# A helical minibinder against a GyrI-like domain from Paludibaculum

Target sequence: MPEPTLLTLAPQPALVIRATTAPDQIAAVLHRCLPAVWQCAVARGATISGAPFTRYLQFDEQGLMEIEVGMPVLEAVEGQDPVQAVELPGGPCATLVHEGVYERLPATHMALDEWLESKGRQPAGPRWESYVTDPGNTPDPSDWRTLLAQPLVPE

Starting binder sequence: MSEIEKLKEIWKEQFLKKLKKMKEKGEDVDEFIEVFLKTAGWLKFLFPDLKDFLDKIEEEVKKQ

Computed backbone of the complex, before any changes:
């Protein structure tokens, strides 16, 4: 697993669907929501500019998660219910590449948390993960790459 | 018939139109093409019925 990287991100327009889900249902949420986001982007004439992503907004006491599932676009466009237009924050950020199957993502998220704590850096808001390899053209899961992005409080 | 069947053709045409404009302006198109191909790969996974269409588009776009 590569080491985390500190960098500065530009703000990123995106189209998302907000959902509440249990962790074991995230794949089903992606399967339902990413097609709808793509359809909205095409209908609005938006240019998809990167990998699809999940952003983790909050967790409740029962372990349910509020998430945003979506796609970045070059230029902001209006959504169409249930698709919403949002902006992923710019500014200081830590990134970490996750290698392989999605089932091991929790370990990579934990490694990023531990690394940030060791560096004395504070999260500044919800983290997201971008699925930079597509399953349709990447048949071996050991070749899959997912990029974690954690906005940070400036030093 | 279905919205997805209509949208796949519109999506292809939006991409080709923008690609042509970028080439006419001398812009670097490599990332734009890469994002399109990766999006097509995601759509093949999400919409298995579109695989043949998406494979053909990928082949056509890679010749650009």
């Amino acid at each position: 697993m590569p080491e985390p990287t500190l960098l500065t991100l530009a703000p990123q327009p995106a189209l998302v669907i907000r959902a509440t889900t249990a962790p074991d249902q995230i794949a089903a949420v992606l399967h339902r929501c990413l097609p709808a986001v793509w359809q909205c982007a095409v209908a609005r004439g938006a240019t998809i500019s990167g990998a699809p992503f999940t952003r983790y907004l909050q967790f409740d006491e029962q372990g349910l998660m509020e998430i945003e599932v979506g796609m970045p676009v070059l230029e902001a466009v209006e959504g169409q219910d249930p698709v919403q237009a949002v902006e992923l924050p710019g500014g200081p950020c830590a990134t970490l590449v996750h290698e392989g199957v999605y089932e091991r993502l929790p370990a990579t998220h934990m490694a990023l948390d531990e690394w940030l704590e060791s560096k004395g850096r504070q999260p500044a808001g919800p983290r997201w993960e971008s699925y930079v390899t597509d399953p349709g053209n990447t048949p071996d899961p050991s070749d899959w790459r997912t990029l974690l992005a954690q906005p940070l409080v400036p030093e | 018939m279905s919205e997805i069947e209509k949208l796949k053709e519109i999506w292809k045409e939006q991409f080709l139109k923008k690609l042509k404009k970028m080439k006419e302006k001398g812009e670097d198109v490599d990332e734009f093409i890469e994002v399109f191909l990766k999006t097509a790969g995601w759509l093949k996974f999400l919409f298995p019925d579109l695989k043949d269409f998406l494979d053909k588009i990928e082949e056509e776009v890679k010749k650009q």

## The site

The target was a GyrI-like domain-containing protein from Paludibaculum, and the binder was a 64-residue, three-helix miniprotein. The site combined a helical surface of the target (His31, Leu34, Pro35, Trp38, Gln39 and Val42), the loop from Thr47 to Pro52, and the stretch from Tyr131 to Asn137. Binder helix 1 lay against the target's Trp38, Val42 and Thr47, helix 2 spanned the site, and helix 3 reached the target's Asn137.

All structures and effects on binding came from computational prediction, and none was measured. Each trial mutated the reference, meaning the best design up to that point, which was initially the starting binder.

## Helix 2 and the target's loops

Trial 1 made F32Y, where binder Phe32 packed against the target's Thr47. The variant seemed, in the prediction, to bind far less strongly than the reference and was dropped. Tyr32 still lay against Thr47, so the contacts did not explain the loss. The added hydroxyl may have been costly to accommodate.

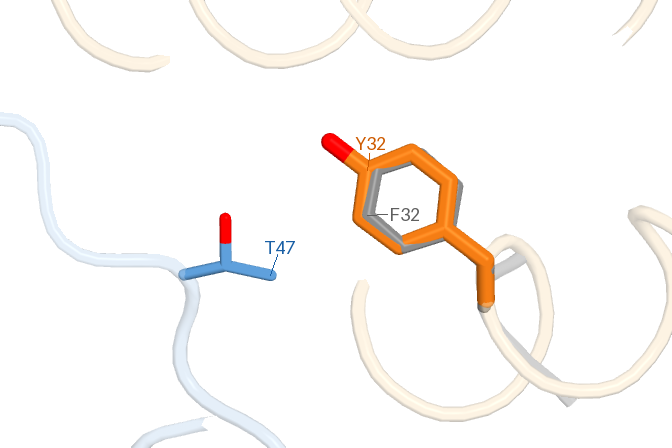
F32Y beside target Thr47, with the old side chain in gray, the new one in orange and target residues in blue. These views use one predicted model apiece and draw its polar contacts as dashes; only those that persist from model to model count as bonds in the text.

Trial 2 combined K38R+A40S. Binder Lys38 hydrogen-bonded to the backbone of target Val132, while Ala40 had no regular contact. Predicted affinity stood far below that of the reference. Arg38 only grazed the target's Val132 and Asp134, Ser40 made no lasting contact, and binder Lys18 lost its packing on target Thr47. The missing hydrogen bond was a plausible cause, although neither mutation was tested alone.

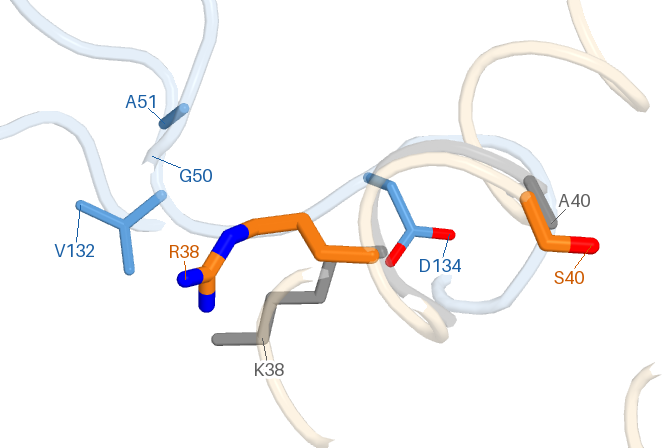
K38R+A40S with target Gly50, Ala51, Val132 and Asp134.

Trial 3 made K44R, replacing a binder lysine that hydrogen-bonded to target Asn137. With it in place, the binder was predicted to underperform the reference by a wide margin, and it could not be placed reliably on the target. Arginine kept the charge, so the position probably depended on the size or bonding geometry of lysine.

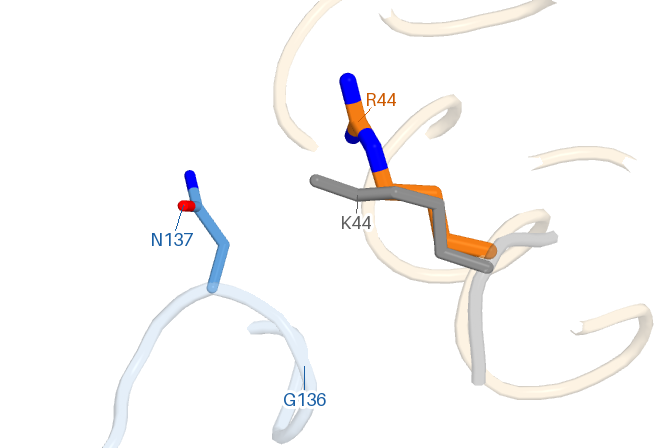
K44R with target Gly136 and Asn137.

## The target's helical surface and the Thr47 loop

Trial 4 paired K18Y+E58D. Binder Lys18 packed on target Thr47, and Glu58 hydrogen-bonded to target Asn137. The modelled variant seemed to bind much more weakly than the reference, and its position on the target was uncertain. A rigid ring may have fitted poorly at 18, or the shorter aspartate may have fallen short of Asn137, but the trial could not separate the two.

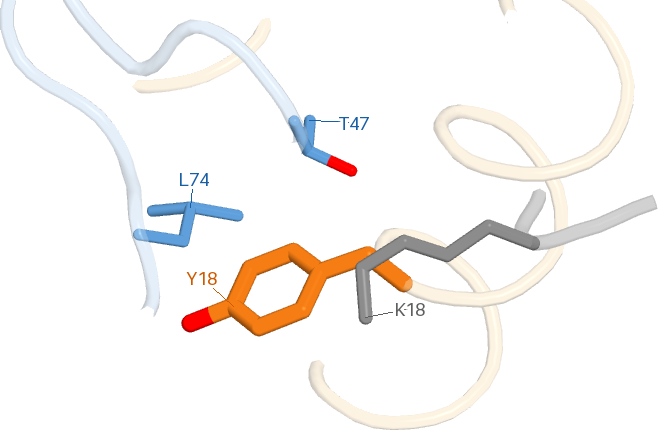
K18Y with target Thr47 and Leu74.

Trial 5 made L43W, at a helix 2 leucine that packed on target Trp38. Computed affinity fell far below that of the reference, and no dependable binding mode emerged. The large indole probably needed more room than the space beside Trp38 offered.

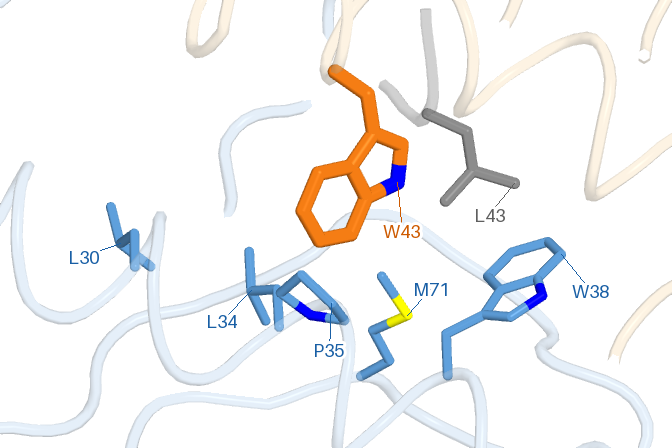
L43W with target Leu30, Leu34, Pro35, Trp38 and Met71.

Trial 6 made L46E, where binder Leu46 rested on the target's His31, Leu34 and Pro35. With glutamate there, the binder was expected to bind far worse than the reference. The complex was too uncertain for contacts to be read. The mutation likely gave up hydrophobic packing while forcing a charge against a largely nonpolar patch.

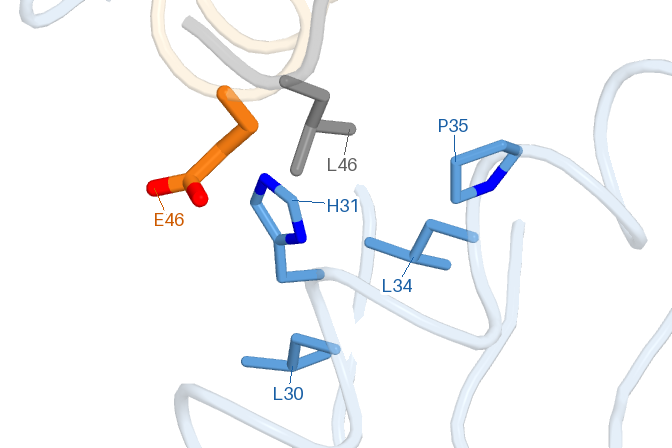
L46E with target Leu30, His31, Leu34 and Pro35.

Trial 7 made Q14F, removing the glutamine through which helix 1 hydrogen-bonded to the backbone of target Val42. Predicted binding was much weaker than for the reference, with no well-defined placement. Phenylalanine could not supply that side-chain hydrogen bond, and its bulk may have added to the cost.

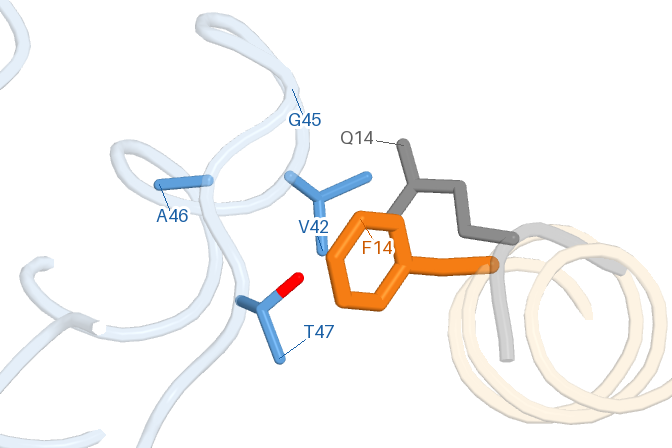
Q14F with target Val42, Gly45, Ala46 and Thr47.

Trial 8 made K18T, changing only the binder lysine that lay on target Thr47. Predicted affinity stood below that of the reference, though by less than in the preceding trials. Thr18 kept no consistent contact with the target. The long, flexible lysine chain probably reached Thr47 in a way that a short, branched residue could not.

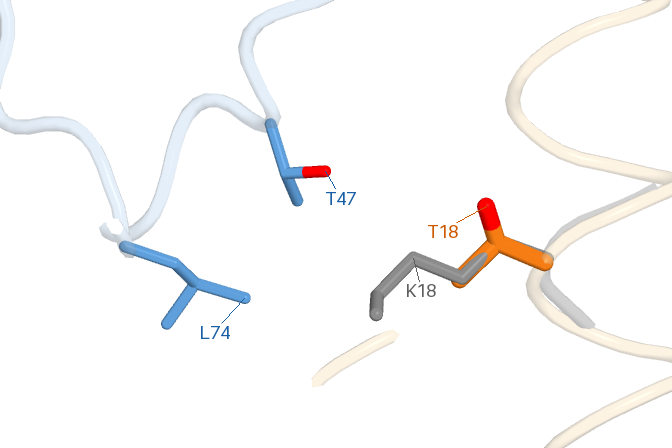
K18T with target Thr47 and Leu74.

Trial 9 combined L7K+V35I. Binder Leu7 packed on the target's Trp38, Gln39 and Val42, and Val35 on its Ile48, Ser49 and Gly50. With both mutations, the modelled binder fell far short of the reference and had no reliable docking position. A charge on the hydrophobic surface or an extra carbon against the loop could each have been responsible.

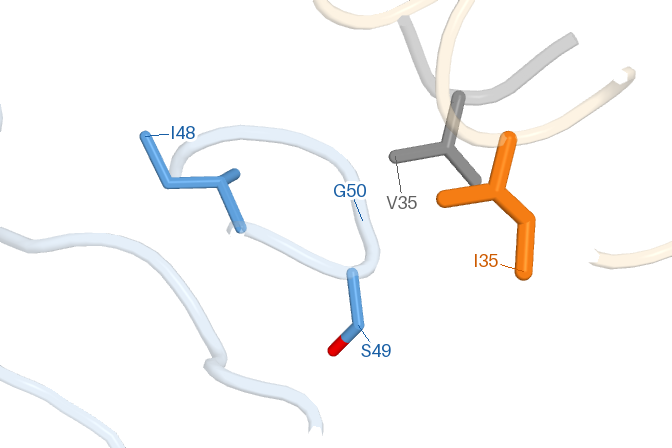
V35I with target Ile48, Ser49 and Gly50.

## Around His31, Pro135 and Asn137

Trial 10 paired E9I+F45V. Binder Glu9, in helix 1, had no sustained target contact, while Phe45 packed on the target's His31 and Pro135. The variant was predicted to bind more strongly than the reference and became the new reference. Ile9 stayed clear of the target, Val45 touched only Pro135, and binder Trp42 lost its packing on target Leu34. These contacts did not explain the gain. A smaller residue at 45 may have let helix 2 settle better, or Ile9 may have acted through the binder's own fold, but neither mutation was isolated.

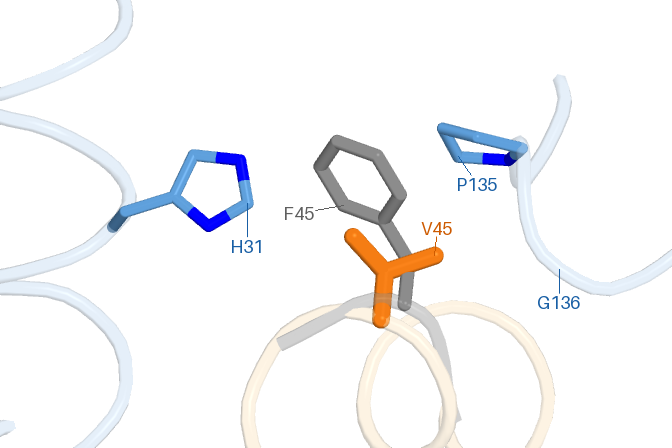
F45V with target His31, Pro135 and Gly136.

Trial 11 made L46S on this new reference, again replacing the leucine on the target's His31, Leu34 and Pro35. Computed affinity stood far below that of the reference. Ser46 hydrogen-bonded to His31 and touched Pro35 but no longer reached Leu34. Binder Trp42 regained Leu34, and Val45 picked up His31. Together with L46E, this suggested that the patch needed hydrophobic bulk at 46, which a hydrogen bond and extra neighboring contacts could not replace.

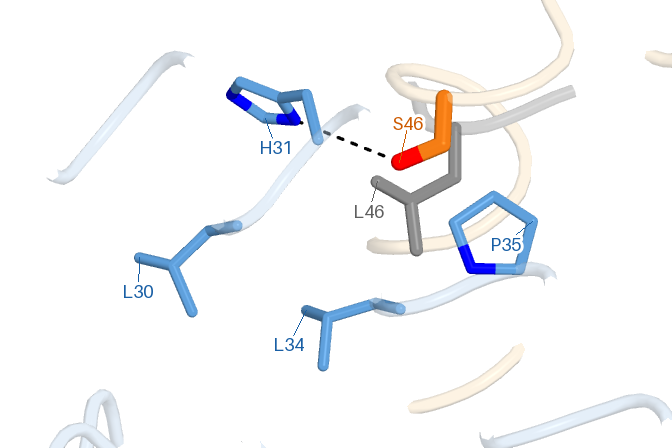
L46S with target Leu30, His31, Leu34 and Pro35.

Trial 12 combined I10V+K44L. Binder Ile10 packed on target Val42, and Lys44 hydrogen-bonded to target Asn137. With these in place, the binder was predicted to underperform the reference badly, and its orientation was unresolved. Leucine could not form the side-chain bond to Asn137, and the loss was consistent with the sensitivity seen for K44R. Shortening residue 10 may also have contributed.

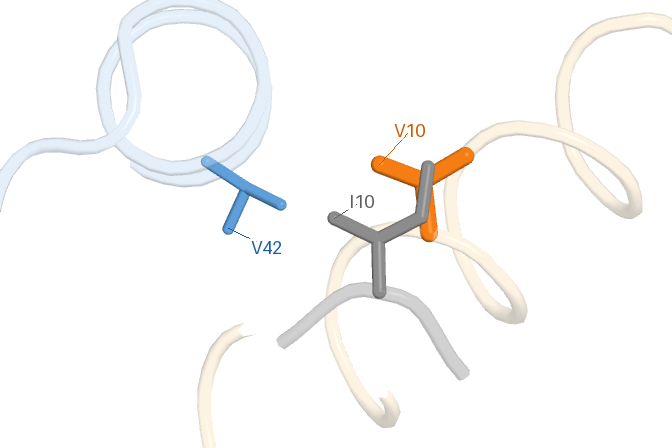
I10V beside target Val42, with the variant laid onto the earlier design's pose.

## Around Trp38, Val42 and Ile48

Trial 13 paired L7K+L43F, replacing two binder leucines that both packed on target Trp38, with Leu7 also touching target Gln39. The variant seemed, by computation, to bind far more weakly than the reference, and no trustworthy complex was found. Phe43 may have crowded the site, as proposed for Trp43, and Lys7 may have spoiled the nonpolar packing. L7K was never tested alone, so its share remained unknown.

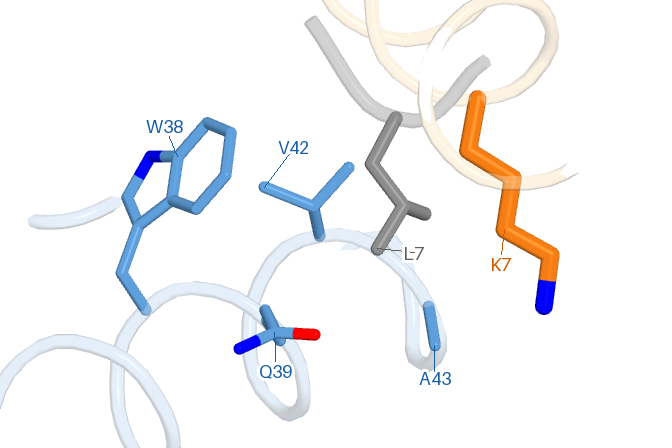
L7K near target Trp38, Gln39, Val42 and Ala43, with the variant laid onto the earlier design's pose.

Trial 14 made K8M, at a helix 1 lysine that only brushed target Trp38. Predicted affinity rose above that of the reference, and the variant took its place, carrying E9I+F45V forward too. Met8 packed on Trp38. Elsewhere, binder Phe32 gained target Leu74 and binder Lys38 gained target Asp134, while binder Ile4 lost target Gln39. Methionine likely helped by offering the indole a flexible, nonpolar partner with no charge to bury.

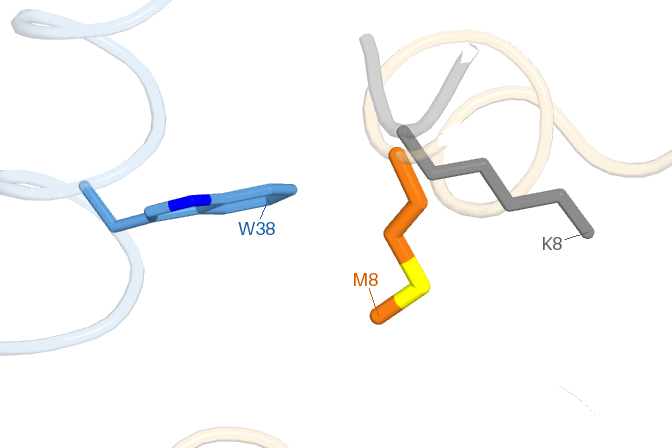
K8M beside target Trp38.

Trial 15 combined M8E+Q14W. Binder Met8 lay on target Trp38, and Gln14 bonded to the backbone of target Val42. With this pair, the binder was expected to fall far behind the reference, and its placement was unreliable. Glutamate returned a charge to position 8, while tryptophan put another bulky ring at 14, as Q14F had. Either could have accounted for the loss.

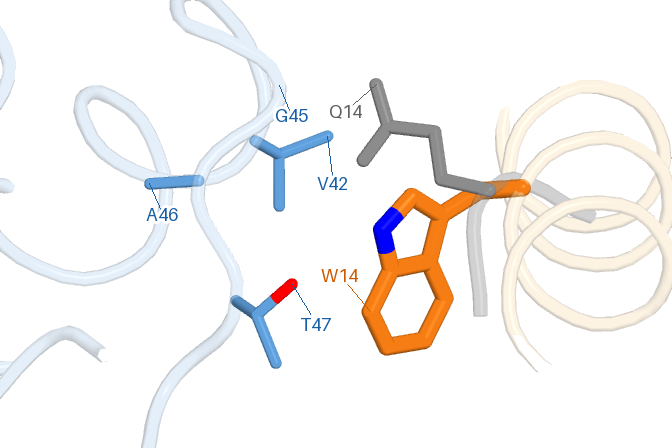
Q14W near target Val42, Gly45, Ala46 and Thr47, with the variant laid onto the earlier design's pose.

Trial 16 paired V35N+T39F in helix 2. Binder Val35 packed on the target's Ile48, Ser49 and Gly50, while Thr39 made only marginal contact with its Trp38 and Ile48. The variant was predicted to bind less strongly than the reference. Asn35 hydrogen-bonded to the backbone of target Ser49, and Phe39 packed on the target's Trp38, Ile48, Pro52 and Met71. However, binder Phe32 lost target Leu74, binder Lys38 lost its packing on target Asp134, and the backbone hydrogen bond between binder Gly41 and target Gly136 disappeared. The pair may have shifted helix 2, buying local contacts at the expense of others along its length.

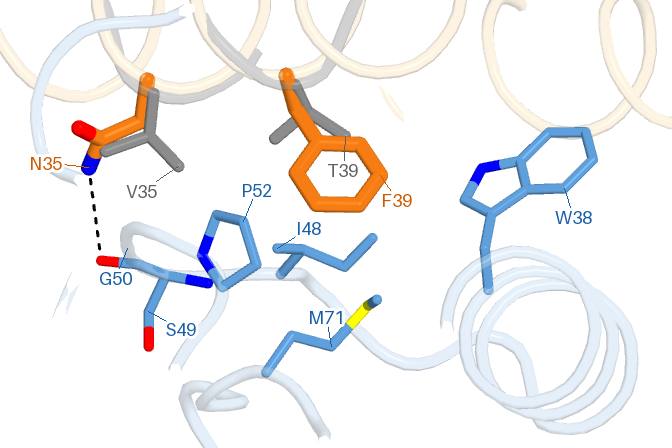
V35N+T39F with target Trp38, Ile48, Ser49, Gly50, Pro52 and Met71.

Trial 17 combined W11P+V35H. Binder Trp11 packed on the target's Trp38 and Val42, and Val35 on its Ile48 to Gly50 segment. Modelled affinity stood far below that of the reference, with no credible binding mode. Proline removed a large packing surface and probably disrupted helix 1, while histidine may have been too bulky against the loop. Their effects could not be separated.

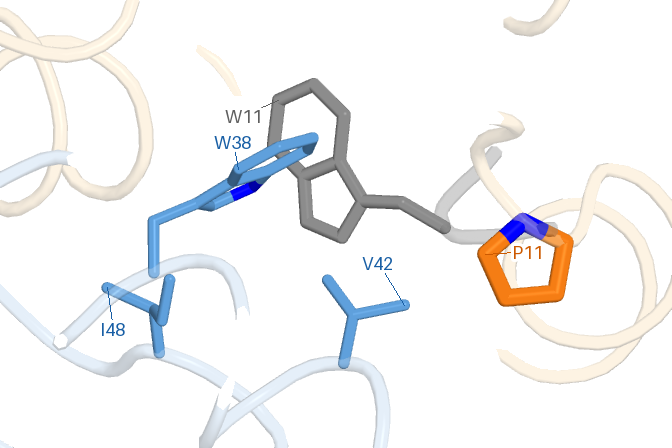
W11P near target Trp38, Val42 and Ile48, with the variant laid onto the earlier design's pose.

## The complete interface

The best design was the reference set in trial 14, carrying K8M+E9I+F45V. It was predicted to bind far better than the starting binder, with a confidently modelled interface.

Final binder sequence: MSEIEKLMIIWKEQFLKKLKKMKEKGEDVDEFIEVFLKTAGWLKVLFPDLKDFLDKIEEEVKKQ

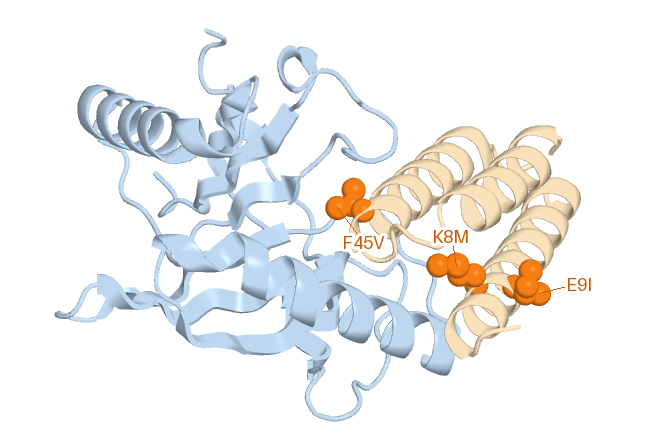
The whole final complex, with the target in pale blue, the binder in pale orange and side chains that differ from the start as orange spheres.

The predictions favored a nonpolar shell around the target's Trp38 and Val42, formed by binder Leu7, Met8, Ile10, Trp11, Leu43 and Phe47. Methionine at 8 was the only gain traceable to a single mutation. Leucine suited position 43 better than tryptophan, and was preferred at 46 against the target's His31, Leu34 and Pro35. Valine at 45, on target Pro135, was favored in combination with Ile9. Along the Thr47 loop, the preferred binder residues were a long Lys18, Phe32 without a hydroxyl, and a compact Val35, although 35 was only ever changed in pairs.

The favored polar anchors were binder Gln14 to the target's Val42 backbone, Lys38 to its Val132 backbone, and Lys44 and Glu58 to its Asn137. Binder Gly41 bonded to target Gly136, and binder Trp42 packed on the target's Pro52, Tyr131, Asp134 and Pro135 while bonding to the Tyr131 backbone. Neither of these two positions was varied, nor was Phe47, so their importance rested on contacts alone.

The predictions argued against polar residues at 46, large rings at 14 and 43, and even conservative swaps at 32 and 44. Less directly, they also disfavored charges at 7 and 8, proline within helix 1, and new contacts won at the expense of those already holding helix 2.